Designing a minibinder for a Persicobacter 2'-5' RNA ligase

This site on the 2'-5' RNA ligase from Persicobacter mixes oily and aromatic side chains with many arginines and lysines. A binder must cover the nonpolar patches without cutting nearby charges off from water or a partner. The structures here, and the effects of each sequence change, are computed rather than measured.

Target sequence: MKNKETDRFFIAIVPEEPVFHDLHQFKLEAATHFSTSGALKSPPHLTLHMPFLWKKKKLNQLKTTISNFASQETGFEIELNNFNQFPPRVIFVDVKQSMELSNLQTKLKKMMKRELNLFNADYKERPFRPHFTIAFRDLKKAIFPEAWNFFKEKQYTQTIQVKYITLLKHDGNVWEVYEKFHFDG

Starting binder, with 68 residues and three helices: MKLSKKEIQQYLNAIELLADDDILKETKKEYFPNGVSFDEDDEDYQEKAQEYIDAFFEFYYKNFGRAF

The two are predicted to dock like this:
């Protein structure tokens, strides 16, 4: 069975406090007011690489490869800038464009393909659109306008120091932070 | 663009990780109202699998962007 031989992972930026707490609270507000709790199945994160299966016996290869990649990277800042939407079913905290962030995502995608034969960082050449999702999945189209009106006027600006990337692992129920890989460049 | 056999398997795996049962039902209802099935042993497997992958990501991006 796939679950016995493999684990489920993805790679993301998971922010430190206070941003972690702030984003988690926004997810809780969405759940409380609009009955949309699907975003609570993961910690606050900015996805760099879509989910993939990896063999349990090859876990050290995965970790060593990501560690080597991260050790060559240099830290940088990103800025969170208010709420935005992907109509008709997604609300998120937006991230200002950053050349450093885009370069990180592009390099990670190429490295995962070259070193680990993981081709699914994204599907077809869609643009990288960094964001922190607050509500999706079970956010119904009928409720979406009301939910968006609740968030659209809220102002939230914060700076995140990106000093590591995070491997997240699914435990059968939720995604959890599994390991952080610090930049050392 | 035509996906390789390895790419097809990775995207099929990714679909199961991105979607819950409700997302899969919505996708099938919109793009495959008469059903969809394909088997690795079928002559048209790669064509049908790629059609399914394309439909899923078209639905997913239209409804959820890159929300994961």

Each candidate adds substitutions to the current lead, initially the starting binder, and is compared with it. Target residues are marked as such; all others are the binder's.

What does I53Y/N63D/F64L, all in helix 3, do?

Prediction: The candidate ranks far lower. Previously, I53 lay against target Y123, N63 grazed the region around target R89, and F64 rested on target R89, V90 and R137. Losing that ring may matter, but the new placement is too uncertain to assign blame.

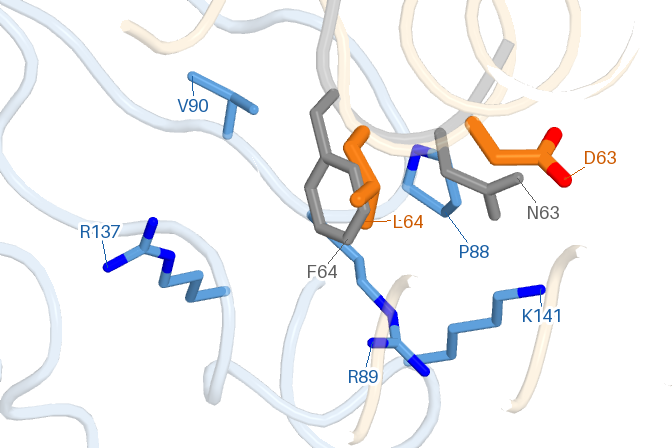
F64L and N63D near target R89, V90 and R137, with old side chains gray, new ones orange and target residues blue. In every panel, a dashed line is a polar contact in that particular model; the description keeps to bonds found in a majority of the models.

What about L3I/R66S, near the two ends of the chain?

Prediction: The ranking hardly moves, so the lead stays. I3 loses a faint touch on target Y123. S66 keeps the backbone hydrogen bond to target H131 but drops arginine's bond to the backbone of target P127, which therefore looks dispensable.

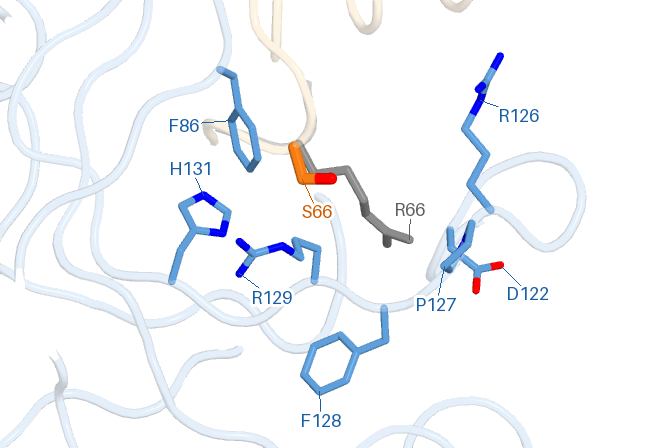
R66S near target P127 and H131.

How does T27E/R66T, in helix 2 and the tail, fare?

Prediction: It ranks higher and becomes the current lead. T27 had no lasting contact, whereas E27 forms a salt bridge with target R89. T66 gives up both of arginine's hydrogen bonds, and elsewhere D20 gains a bridge to target R8. Better charge pairing is a plausible cause, though neither substitution is tried alone.

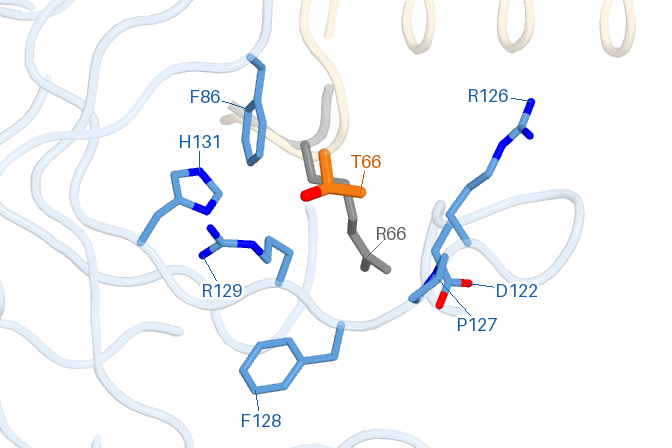
R66T near target F86, P127, R129 and H131.

What follows from Q10W/F57I, in helices 1 and 3?

Prediction: This pair ranks much lower. W10 lies against target M50, L118, F119 and N120, but loses glutamine's hydrogen bonds to the backbone of target N117 and F119. F57 covered target A121 and Y123, while the smaller I57 only skims that area. Added nonpolar contact apparently cannot repay these losses.

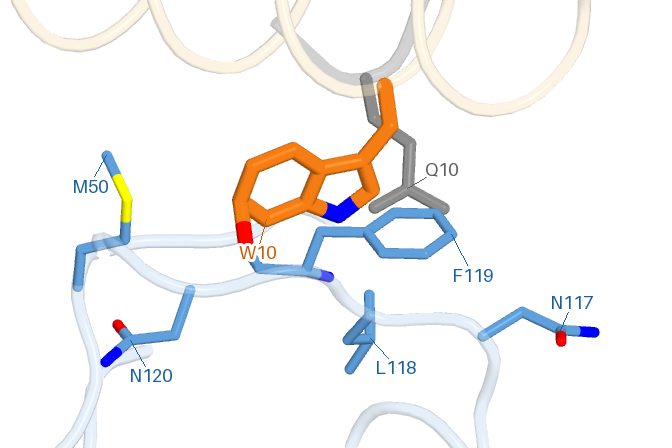
Q10W near target M50, N117, L118 and F119.

What is the effect of L18F/L24E, in helices 1 and 2?

Prediction: A large drop in rank follows. L18 touched target M50, and its backbone hydrogen-bonded to target R137. F18 reaches target P51 as well but loses that bond. E24 also puts a negative charge near target D138, a likely repulsion.

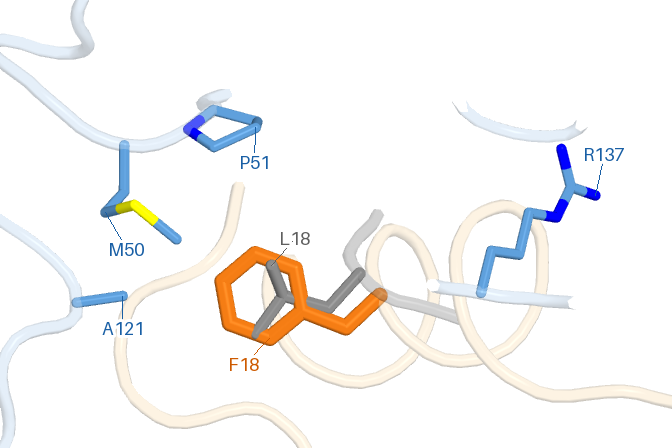
L18F near target M50, P51 and R137.

And L18F/F57W, with a larger side chain at each position?

Prediction: It ranks far below the lead. F18 again lacks the bond to target R137, while W57 keeps target Y123 but leaves A121. Seeing the drop without L24E casts suspicion on the ring at 18, although F57W may contribute.

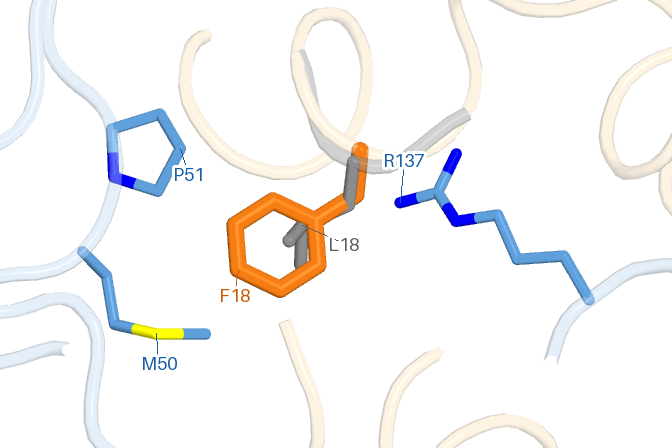
L18F beside target M50, P51 and R137.

How do the helix 1 neighbours respond to L17K/L18S?

Prediction: The candidate ranks much lower. L17 sat among target R8, P51, F52 and L53, with L18 against target M50. The variant cannot be placed reliably, but a charge and a small hydroxyl would be poor cover for this largely oily patch.

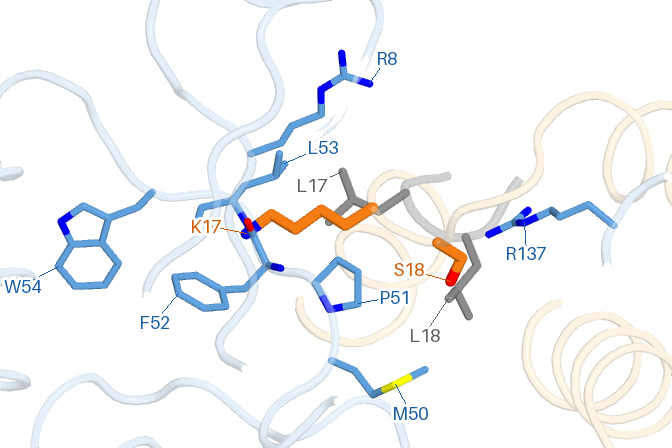
L17K and L18S, laid onto the earlier design's pose, near target R8, M50, P51, F52 and L53.

Where does I23M/N63E/A67V, spanning helix 2 to the tail, land?

Prediction: It lands far lower in rank. M23 adds target R137 to isoleucine's contact with target D138, and E63 turns a simple contact with target R89 into salt bridges with R89 and K141. However, A67 nestled against target F86, V90 and F136, while V67 meets target M50 instead. The tail seems displaced, and new salt bridges evidently guarantee nothing.

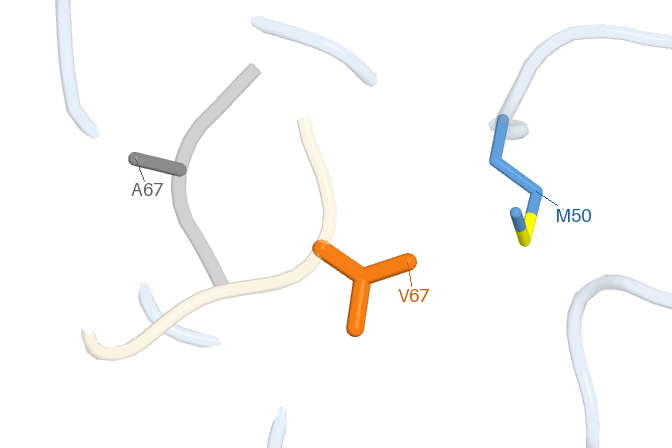
A67V near target M50, with the old binder laid onto the new pose.

What happens with L17E/K25E, in helices 1 and 2?

Prediction: The pair ranks lower. E17 forms a salt bridge with target R8 and still touches target P51, but loses leucine's contacts with target F52 and L53. Position 25 has no lasting contact either way, so the lost nonpolar cover is the likelier cause.

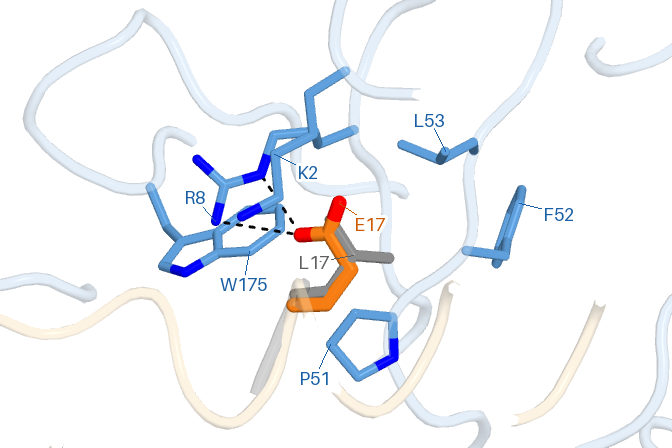
L17E near target R8, P51, F52 and L53.

How does Q9K/L17I/F59W, in helices 1 and 3, compare?

Prediction: It ranks higher and takes over as the current lead. I17 keeps all of leucine's partners and adds target W175. Positions 9 and 59 stay clear of the target, which points to isoleucine's branched shape, though indirect effects remain possible.

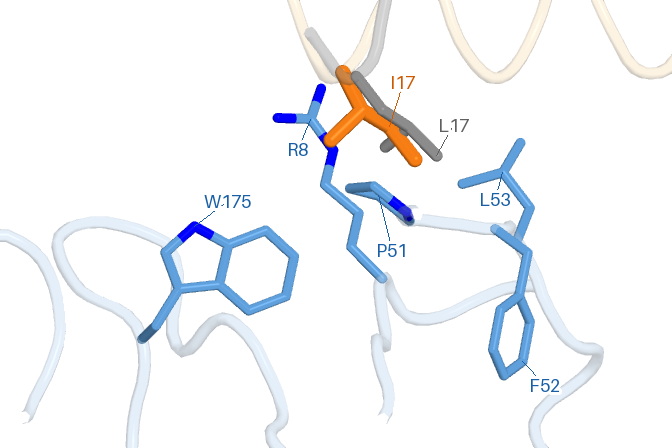
L17I near target R8, P51, F52, L53 and W175.

What does I17K/N63T, in helices 1 and 3, bring?

Prediction: The rank falls steeply. Of isoleucine's partners, K17 keeps only target L53, perhaps because its charge is unwelcome beside target R8. T63 also loses asparagine's hydrogen bond to target R89, so both ends of the interface give something up.

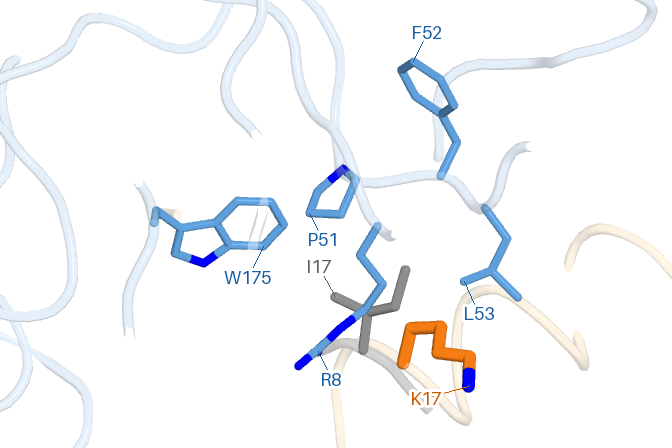
I17K near target R8, L53 and W175.

What comes of D21N/A67V/F68L, all in loops?

Prediction: It ranks about level, and the lead is kept. N21 loses a salt bridge to target R137, and V67 again moves to target M50. F68 lay against target F10, M50, P51 and W175, with backbone hydrogen bonds to target H45 and T47; L68 settles instead by target H49, D122 and F128. This second tail position may compensate, and A67V does not always bring a drop.

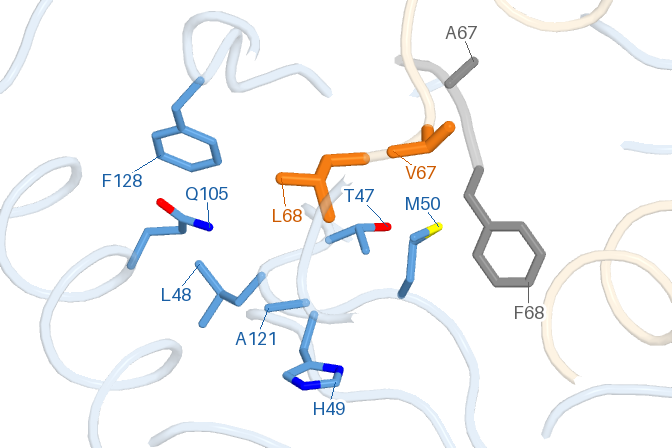
F68L and A67V near target H49, M50 and F128, with the old binder laid onto the new pose.

How about L3Y/I17E, in the opening loop and helix 1?

Prediction: This candidate ranks far lower. Y3 only brushes target Y123, where leucine sat snugly. E17 bridges to target R8 but gives up target F52, L53 and W175. Again, the charge pair seems a poor trade for nonpolar contact.

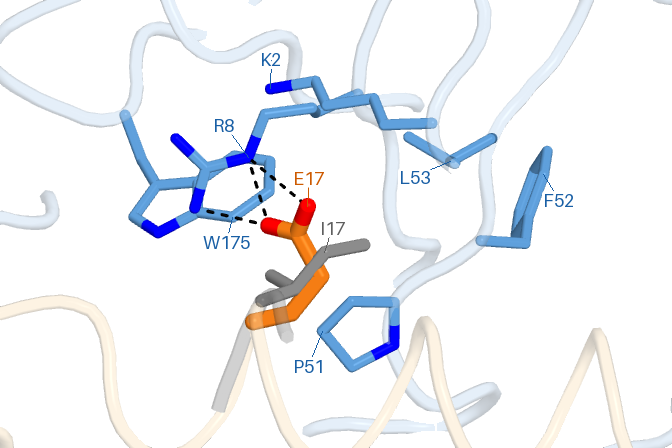
I17E near target R8, P51, F52 and W175.

What does F64V/F68V, in helix 3 and the tail, change?

Prediction: The pair ranks much lower. V64 leaves target R89 and R137 and scarcely reaches V90. V68 keeps target F10 and P51 but loses M50, W175 and the backbone hydrogen bonds. Valine is probably too short at one or both positions.

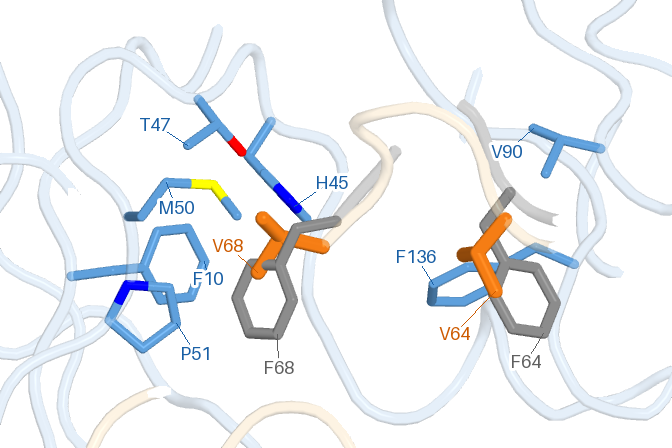
F64V and F68V near target F10, P51, V90 and F136.

How does I17N/E27F, in helices 1 and 2, perform?

Prediction: It ranks below the lead. N17 stays by target P51, F52 and L53 and makes a backbone hydrogen bond with target R8, but loses target W175. F27 forfeits salt bridges to target R89 and K140, although E26 picks up R89. Either substitution could account for the decline.

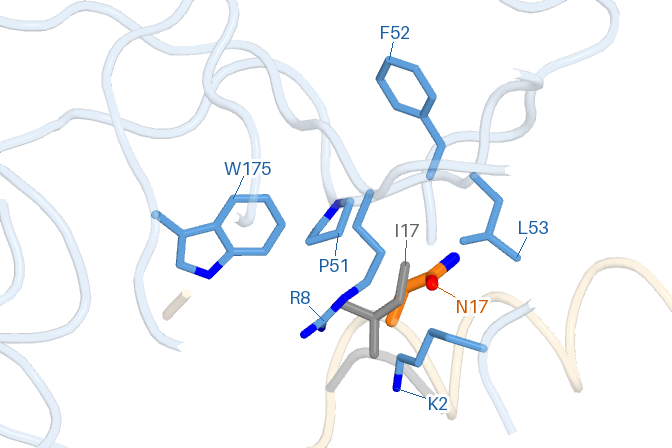
I17N near target R8, P51, F52 and W175.

What results from K6L/L18I, both in helix 1?

Prediction: The candidate ranks higher and becomes the current lead. K6 merely grazed target F119, whereas L6 lays a nonpolar side chain against the ring. I18 keeps target P51 and the backbone bond to target R137; it releases target M50, which Y11 now contacts. The gain may come from L6, from a better-seated helix, or both.

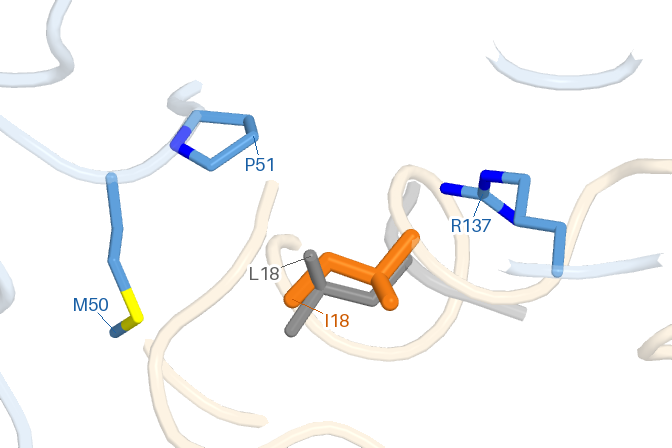
L18I near target M50, P51 and R137.

This is the best design overall, carrying K6L/Q9K/L17I/L18I/T27E/F59W/R66T. It ranks far higher than the start, and its interface is predicted with confidence.

Final sequence: MKLSKLEIKQYLNAIEIIADDDILKEEKKEYFPNGVSFDEDDEDYQEKAQEYIDAFFEWYYKNFGTAF

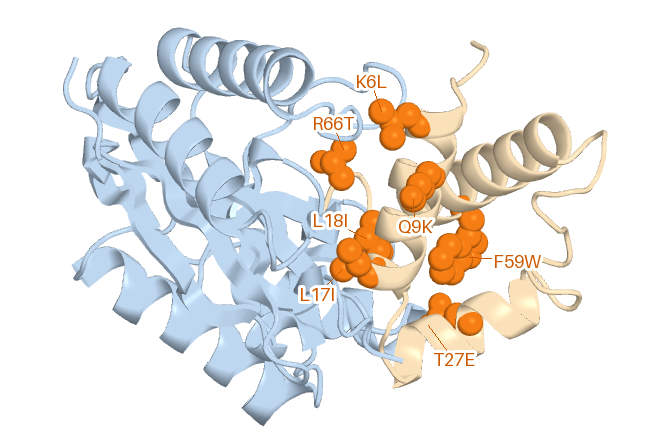
The whole final complex, with the target pale blue, the binder pale orange and side chains that differ from the start as orange spheres.

What does this target want? Because substitutions came in groups, the preferences are inferred. In helix 1, the predictions favor medium-sized aliphatic side chains: isoleucine at 17 against target P51, F52, L53 and W175, isoleucine at 18 beside target P51, and leucine at 6 on target F119. Q10 and Y11 add hydrogen bonds to the target's backbone.

They also favor acids facing the target's positive charges, notably E27 with target R89 and K140. D20, D21, D54 and E58 pair with target R8, R137, K124 and R126, respectively. In helix 3, phenylalanine is preferred at 57, by target Y123, and at 64, by target R89, V90 and R137. A67 and F68 seat the tail, though another arrangement ranks similarly, and position 66 tolerates small polar residues.

The predictions argue against charged or polar side chains at 17, phenylalanine or serine at 18, tryptophan at 10, an acid near target D138, and shrinking F64. Every candidate that replaces N63 also ranks far lower, so asparagine is the cautious choice there.